# Design review: a nanobody against a Mucilaginibacter SmpA/OmlA domain lipoprotein

The starting design is a 119-residue nanobody that sits across several strands and neighbouring loops of its target, a lipoprotein SmpA/OmlA domain-containing protein from Mucilaginibacter.

Target sequence: MSNSRFKWFFIVIAFIALGVSGCKNKQPFTPKGWNDGDGMDYPKRYMMVDDLLATHKLKGMTYKQVVQLLKYPQRNSFTDRSFYYDITRKMNGGDTAYFKGLLFKLNADSIVTEVKVFEKEGKKK

Starting design: EVQLVESGGGLVQPGGSLRLSCAASGFTLSRYHMSWVRQAPGKGLEWIGRIVTDGGTDYNPSLQSLVTISRDNSKNTLYLQMNSLRAEDTATYYCARYGVESLSPFDYWGQGTTVTVSS

Folding the sequences together gives this model.
Amino acid sequence: MSNSRFKWFFIVIAFIALGVSGCKNKQPFTPKGWNDGDGMDYPKRYMMVDDLLATHKLKGMTYKQVVQLLKYPQRNSFTDRSFYYDITRKMNGGDTAYFKGLLFKLNADSIVTEVKVFEKEGKKK
Amino acid sequence: EVQLVESGGGLVQPGGSLRLSCAASGFTLSRYHMSWVRQAPGKGLEWIGRIVTDGGTDYNPSLQSLVTISRDNSKNTLYLQMNSLRAEDTATYYCARYGVESLSPFDYWGQGTTVTVSS
Repeated sequence: MSNSRFKWFFIVIAFIALGVSGCKNKQPFTPKGWNDGDGMDYPKRYMMVDDLLATHKLKGMTYKQVVQLLKYPQRNSFTDRSFYYDITRKMNGGDTAYFKGLLFKLNADSIVTEVKVFEKEGKKK
Repeated sequence: EVQLVESGGGLVQPGGSLRLSCAASGFTLSRYHMSWVRQAPGKGLEWIGRIVTDGGTDYNPSLQSLVTISRDNSKNTLYLQMNSLRAEDTATYYCARYGVESLSPFDYWGQGTTVTVSS
């Protein structure tokens, strides 16, 4: 009796497991990993942000609920009632060359109405 | 003109306590997230913690049992209380303001105040 059926089944299981755990080079969101940083850079956030957005319904949360989940944001804007968490920063000679953040917008009742990944490029080579 | 001026540094014995001050001018302190950062000789910057606009605090986990950040809005002054000081806490201590529209982590820094912990 050929073992080709068992080999095929094993290969299918291995592909499914790899597809779930590593196809995006991502990690599950954890509050501890999200906040593992030096206050200026947070090296694990870029690995977690997709899972955070996929597993948590952030739109509709209050500001306090977001802070309970993610802790305090790095920046707030008073002019348009927004705040964001730094995800990635790349420096070039003391200037920021690239920035990626998770942007939240609040309505007048401090409820999140928009969540999006925000990117900016500074000087280019 | 935005200015941040730290004071209160000096020589302290191991196990001692020290309170640093950061006098802010040219802006309202409570409208910004504010941070304390230190740099030991020959080392990189180490974030100590911050106080956010609503008065909440957030600390580097390795330091959270040793430090307390507070502010006095009537004096426009930020404080860092440090307890149980060790030789490894010898550093220049800076207060810094988080930028709102800046891509940099902080848009203004003080000149720093030096703390030396030695027998």

Numbering is sequential along each chain and follows no antibody scheme. The binder's CDR3 loop forms backbone-mediated hydrogen bonds with target Arg75, Arg89 and Thr96. Its CDR2 meets target Tyr72, CDR1 reaches target Asn76 and Phe78, and framework Trp47 rests against target Asp38 and Gly39. All structures and outcomes here are computed rather than measured, each effect coming from a comparison of predicted interfaces.

## 1. S102E

S102E scores about level with the starting design and is not kept. In CDR3, Ser102 only grazes target Arg75. Glutamate reaches target Tyr84, Phe99 and Phe118, with a hydrogen bond to that tyrosine and a salt bridge to target Lys120. The cost of burying a charge among aromatic rings may offset these gains, and binder Leu103 also loses contact with target Phe99.

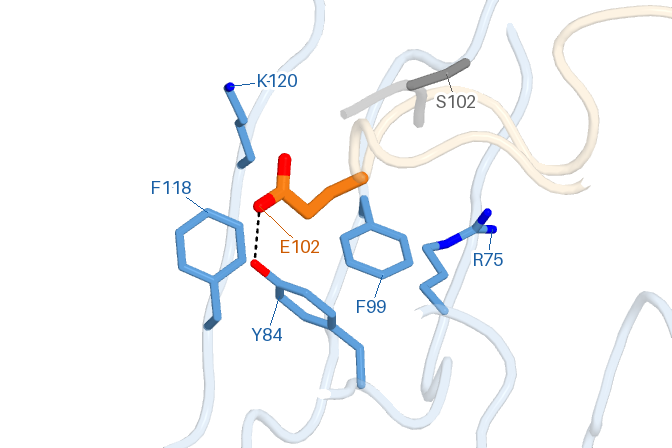
S102E near target Tyr84, Phe99, Phe118 and Lys120, with the old binder laid onto the new pose, the old side chain gray, the new one orange and target residues blue. In every panel, a dashed line is a polar contact in that particular model; the description keeps to bonds found in a majority of the models.

## 2. E101D

E101D also scores on a par with the start, which remains the best design so far. Glu101 in CDR3 has no steady partner, whereas the shorter aspartate forms a salt bridge with target Lys120. Binder Leu103 again leaves target Phe99. The new charge pair may do little more than replace favourable contacts with water.

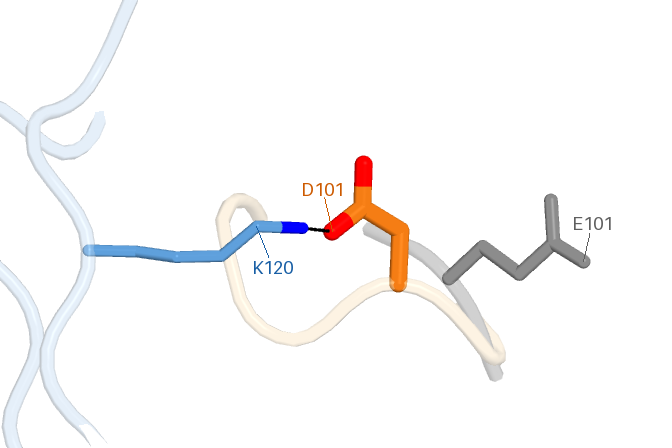
E101D beside target Lys120.

## 3. H33F+E101D+S102V

H33F+E101D+S102V scores far above the start and becomes the best design so far. In CDR1, His33 hydrogen-bonds to target Asn76, while phenylalanine lies along the whole target stretch from Pro73 to Asn76. Binder Asp101 pairs with target Lys120. Val102 settles against target Tyr84, Phe99 and Lys120, and takes over from binder Leu103 a backbone hydrogen bond to target Arg89.

Broader nonpolar packing is a plausible explanation, since E101D alone changes little, but the credit cannot be divided. All three mutations carry forward.

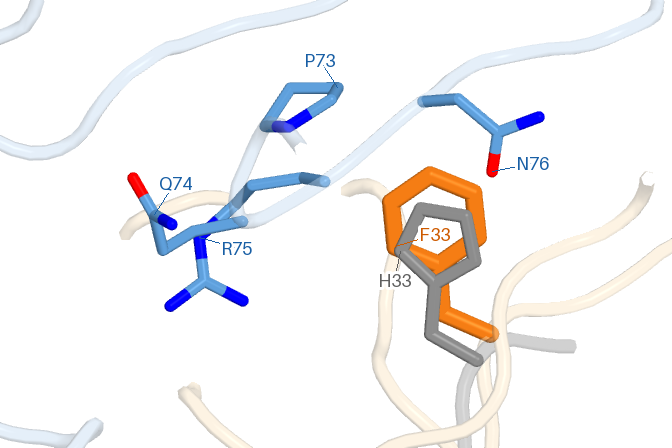
H33F alongside target Pro73, Gln74, Arg75 and Asn76.

## 4. D101M

With D101M, the variant scores below the best design so far. Methionine gives up aspartate's salt bridge to target Lys120 and only brushes target Arg75. New contacts elsewhere, including binder Val102 with target Phe118, do not compensate. An acid probably suits this position beside a lysine better than a hydrophobic chain with little to lie against.

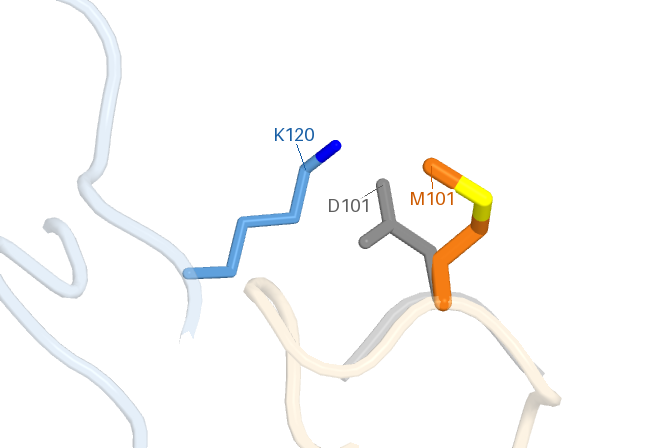
D101M with target Lys120.

## 5. Y98R+V102S+P105G

Y98R+V102S+P105G, all in CDR3, scores below the best design so far. Binder Tyr98 rests on target Gln74, whereas arginine brings a positive charge close to target Arg75. Ser102 touches target Phe99 and Phe118 but lacks valine's contacts with Tyr84 and Lys120 there. Gly105 loses proline's packing against target Arg89 and its backbone hydrogen bond to target Arg75. Repulsion, thinner packing and a looser loop could each contribute.

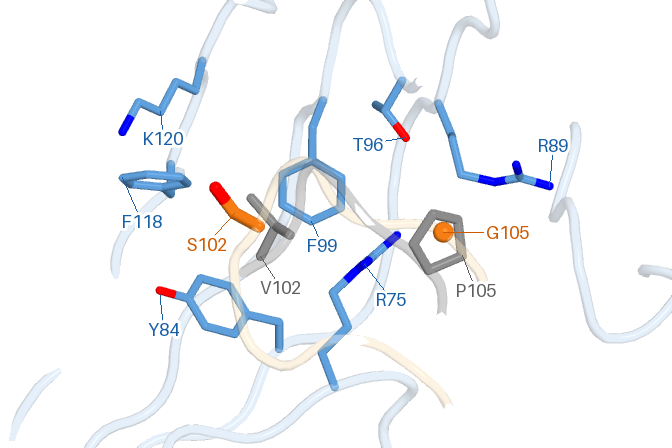
V102S and P105G among target Arg75, Tyr84, Arg89, Phe99, Phe118 and Lys120.

## 6. R31W+V100Y+L103E

The R31W+V100Y+L103E variant scores below the best design so far. In CDR1, tryptophan makes less contact with target Phe78 than Arg31 does. In CDR3, Tyr100 keeps valine's contact with target Ser77 and adds target Asn76. Glu103 trades leucine's packing against target Thr96 and Lys120 through Gly122 for a salt bridge to that lysine, while binder Asp101 loses its own. The charge pair thus appears to move at the expense of packing, though no mutation is isolated.

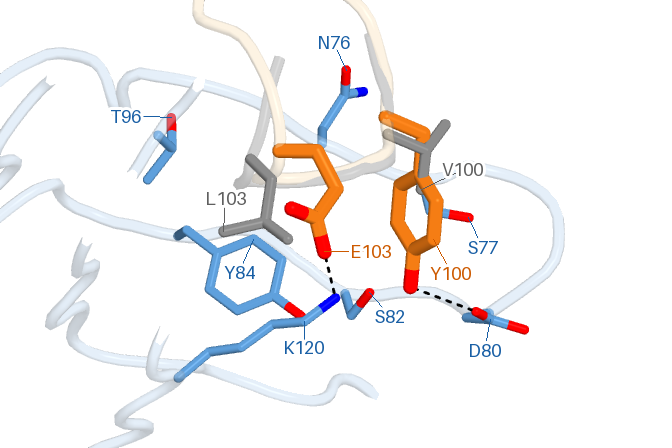
L103E and V100Y near target Asn76, Ser77, Thr96 and Lys120.

## 7. F33W+Y98F+L103S

Combining F33W+Y98F+L103S gives a variant that scores far below the best design so far. It enlarges the ring lying along target Pro73 to Asn76, removes a hydroxyl near target Gln74, and shortens the leucine beside target Thr96 and Lys120. The nanobody can no longer be placed reliably, so contacts cannot explain the drop.

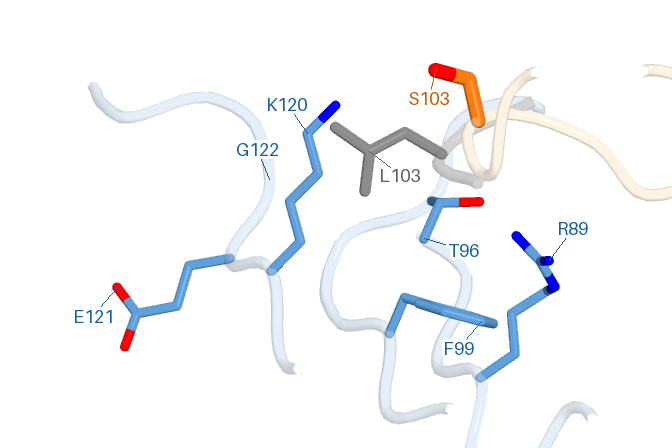
L103S with target Arg89, Thr96, Phe99 and Lys120.

## 8. R50S+V102N+L103S

R50S+V102N+L103S scores far below the best design so far. Before mutation, Arg50 in CDR2 hydrogen-bonds to target Tyr42 and leans on target Gln74, while Val102 and Leu103 form the hydrophobic tip of CDR3. Small polar replacements plausibly remove support from both loops, but the predicted pose is too uncertain to interpret.

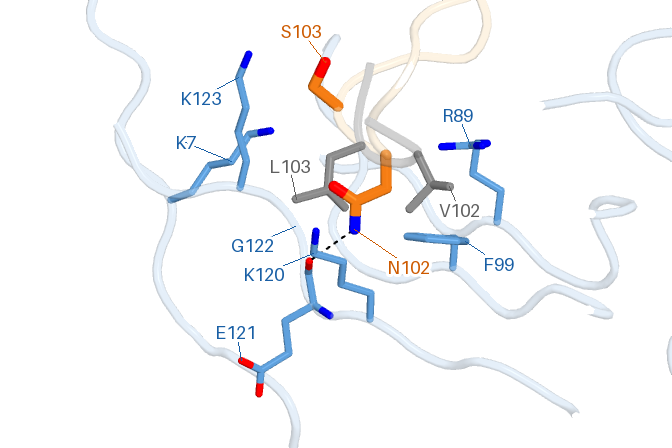
V102N and L103S with target Arg89, Phe99, Lys120 and Gly122.

## 9. V52M+G56V+V102Q

V52M+G56V+V102Q scores roughly even with the best design so far and is not kept. In CDR2, Met52 preserves valine's contact with target Tyr72, and Val56 meets the same ring, which glycine hardly reaches. Gln102 lies against target Tyr84, Phe99 and Phe118 and hydrogen-bonds to the tyrosine. Meanwhile, binder Phe33 loses target Gln74 and Arg75, and binder Arg31 loses target Phe78. Gains and losses may cancel, and position 102 seems able to accept a polar side chain long enough to pack.

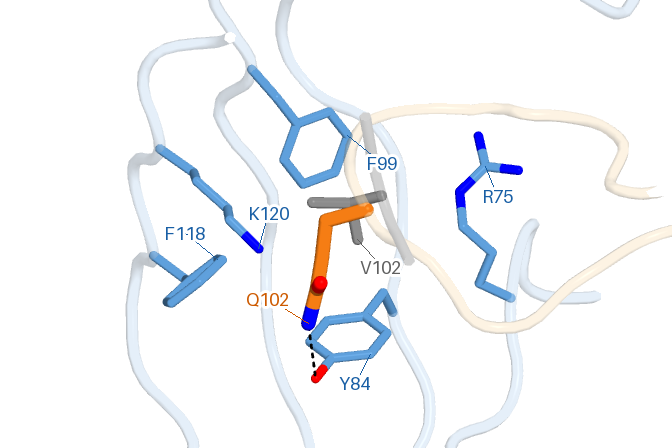
V102Q among target Tyr84, Phe99, Phe118 and Lys120.

## 10. F106I

F106I scores about the same as the best design so far, so phenylalanine stays. This CDR3 ring rests on target Met40, whereas isoleucine finds no lasting target contact. The salt bridge from binder Asp101 to target Lys120 also disappears, suggesting that neither interaction is essential in this setting.

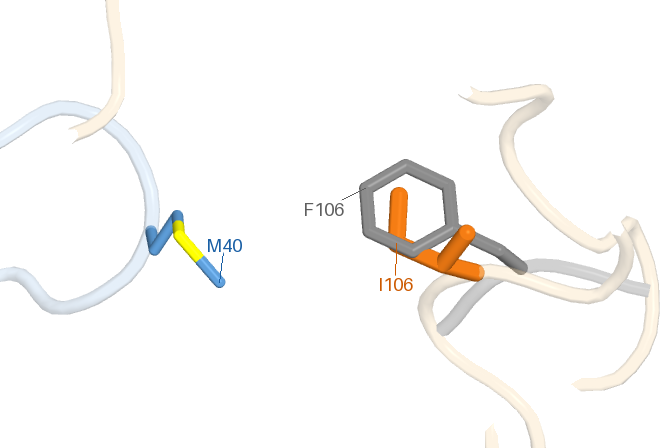
F106I beside target Met40.

## 11. D54E

D54E scores above the best design so far and is carried forward. Asp54 in CDR2 only skims target Tyr63 and Tyr72. Glutamate hydrogen-bonds to the former, which sits in a helix, and lies against the latter. Since the charge is unchanged, the extra methylene's reach is the likely advantage. Elsewhere, binder Pro105 gains contact with target Met40, and binder Arg50 exchanges its contact with target Gln74 for a hydrogen bond to the backbone of target Tyr72.

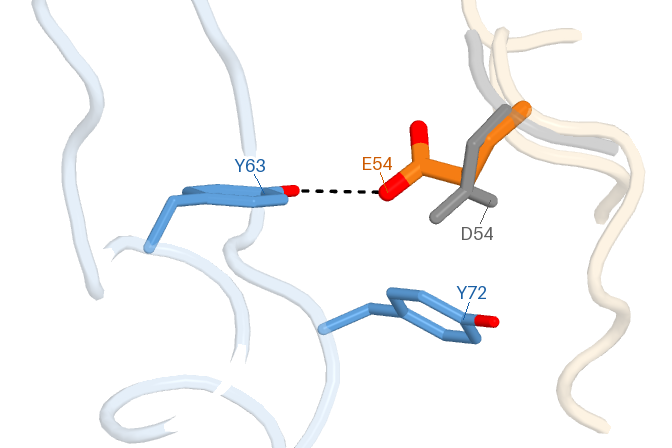
D54E with target Tyr63 and Tyr72.

## 12. L29I+L103G+P105G

Against the best design so far, which now includes Glu54, L29I+L103G+P105G scores far below. Neither leucine nor isoleucine at CDR1 position 29 steadily touches the target. Gly103 makes backbone hydrogen bonds to target Tyr84 and Arg89 but loses all of leucine's packing, and Gly105 retains little of proline's contact. Binder Val102 also loses its hold on target Arg89 and Lys120. The glycines probably leave CDR3 both less filled out and more flexible.

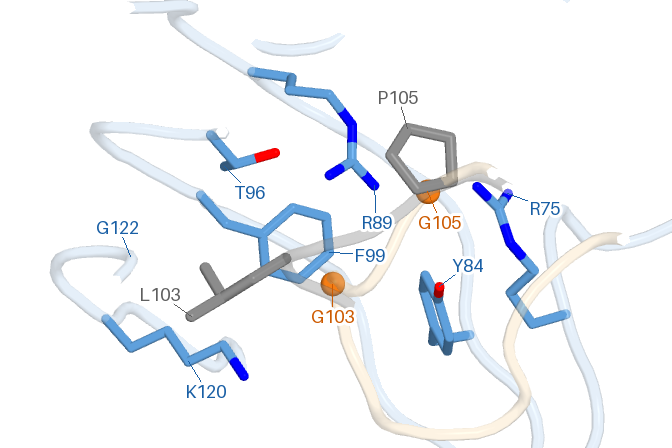
L103G and P105G near target Arg75, Tyr84, Arg89, Thr96 and Lys120.

## 13. F33Y+D101Y+V102D

F33Y+D101Y+V102D scores far below the best design so far. Binder Tyr33 covers the same target stretch as phenylalanine. Tyr101 replaces an aspartate that by now scarcely reaches target Lys120, and adds hydrogen bonds to target Ser77, Asp80 and Ser82. Asp102, however, loses valine's contacts with target Tyr84, Phe99, Phe118 and Lys120. A short, charged side chain seems poorly suited to that largely aromatic patch, although the other mutations may share the cost.

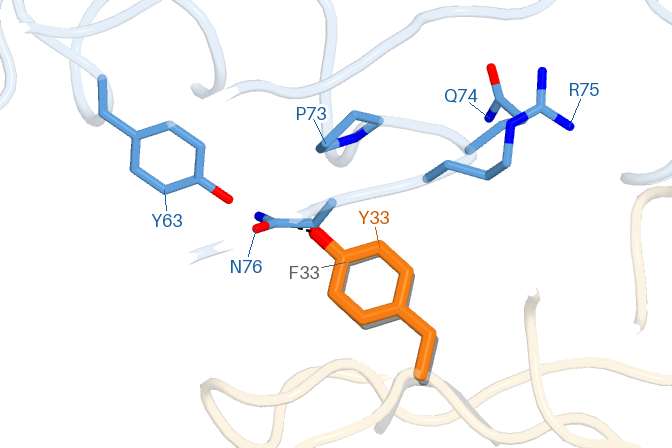
F33Y alongside target Tyr63 and Pro73 through Asn76.

## 14. F106T

On its own, F106T scores below the best design so far. Threonine loses the ring's contact with target Met40, and neighbouring binder Pro105 leaves that methionine too. Isoleucine also lacks the contact yet is tolerated, so the loss of the ring's packing is an incomplete explanation. A hydrophobic residue here may support the loop's shape, though the two mutations are made in different backgrounds.

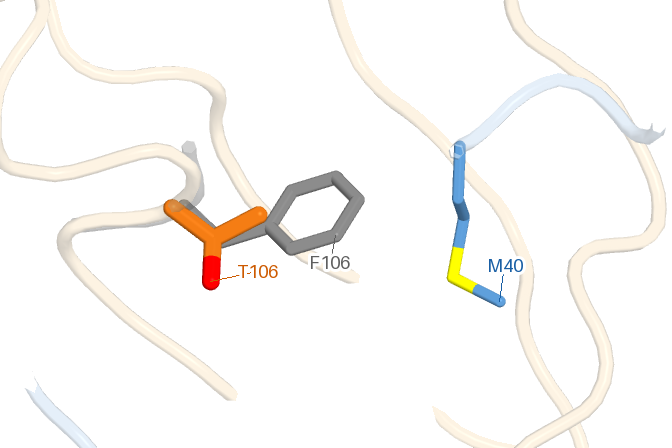
F106T beside target Met40.

## 15. P105G

P105G alone scores far below the best design so far. Proline fits against target Met40 and Arg89 and makes a backbone hydrogen bond to target Arg75, while glycine only grazes the arginines. The effect spreads: binder Phe106 leaves target Met40, and binder Arg50 shifts its hydrogen bonds from the target backbone at Tyr72 and Pro73 to target Tyr42. This variant isolates the proline's importance, which probably comes from both its packing and its restraint of the CDR3 backbone.

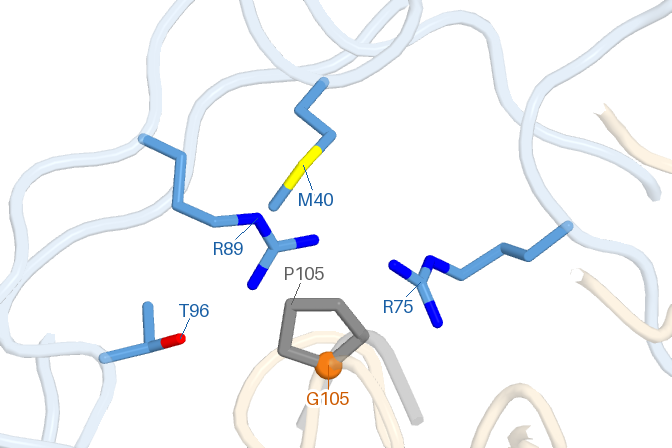
P105G among target Met40, Arg75, Arg89 and Thr96.

## 16. E54D+Y98D+V102S

The combination E54D+Y98D+V102S scores far below the best design so far. Returning to Asp54 removes the hydrogen bond to target Tyr63, and Asp98 loses tyrosine's packing against target Gln74. Ser102 keeps the backbone hydrogen bond to target Arg89, but its packing shrinks to target Phe99 alone. Undoing D54E likely explains part of the drop, and the shares of the other mutations are unresolved.

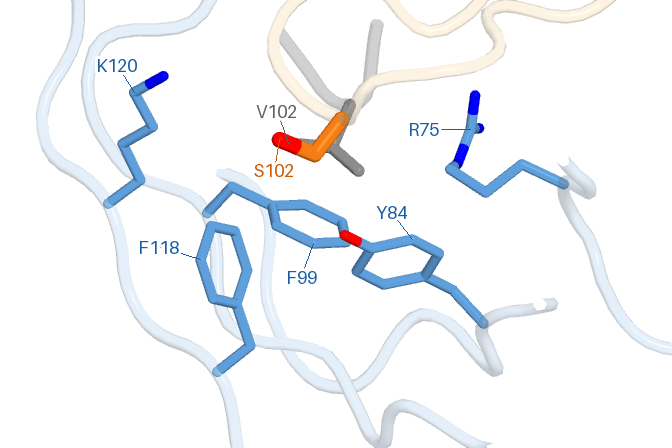
V102S near target Tyr84, Phe99, Phe118 and Lys120.

## 17. E54S

With E54S, the variant scores far below the best design so far. Serine loses glutamate's hydrogen bond to target Tyr63 and makes only glancing contact with target Tyr72. Binder Arg50 and Pro105 also lose the contacts they gained with D54E. Together with the aspartate result, this suggests that reach matters here, perhaps helped by negative charge.

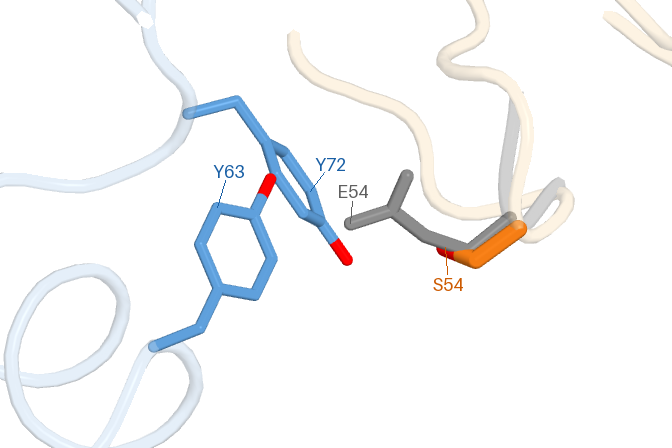
E54S with target Tyr63 and Tyr72.

## The final design and what this target wants

The best design overall is H33F+D54E+E101D+S102V, from variant 11. It scores far above the start, and its interface is predicted with confidence.

Final design: EVQLVESGGGLVQPGGSLRLSCAASGFTLSRYFMSWVRQAPGKGLEWIGRIVTEGGTDYNPSLQSLVTISRDNSKNTLYLQMNSLRAEDTATYYCARYGVDVLSPFDYWGQGTTVTVSS

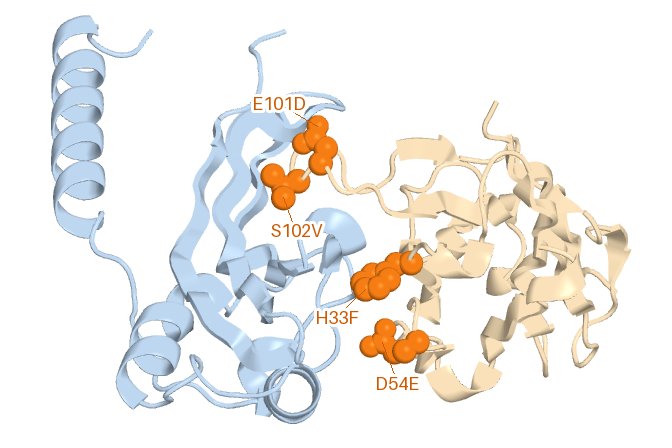
The whole final complex, with the target pale blue, the binder pale orange and the side chains that differ from the start as orange spheres.

The predictions favor a well-packed, restrained CDR3 supported by the other two loops. The clearest evidence comes from single mutations: binder position 105 prefers proline against target Met40 and Arg89, and position 54 prefers glutamate, long enough to reach target Tyr63. Position 101 does better with an acid than with methionine, although its salt bridge is not persistent. Position 106 seems to need a hydrophobic side chain, which need not be aromatic.

With less certainty, because the mutations come in groups, the predictions favor binder Phe33 along target Pro73 to Asn76, Tyr98 against target Gln74, and Leu103 against target Thr96 and Lys120. At position 102 they favor an uncharged side chain that covers target Tyr84, Phe99 and Phe118, such as valine or possibly glutamine.

The changes to avoid, by these predictions, are glycine at binder position 105, short side chains at 54 and threonine at 106, and probably also small polar residues at 102 and 103 or a charge at 98. Added hydrogen bonds and salt bridges do not reliably improve the modelled interface, especially when existing packing is lost with them.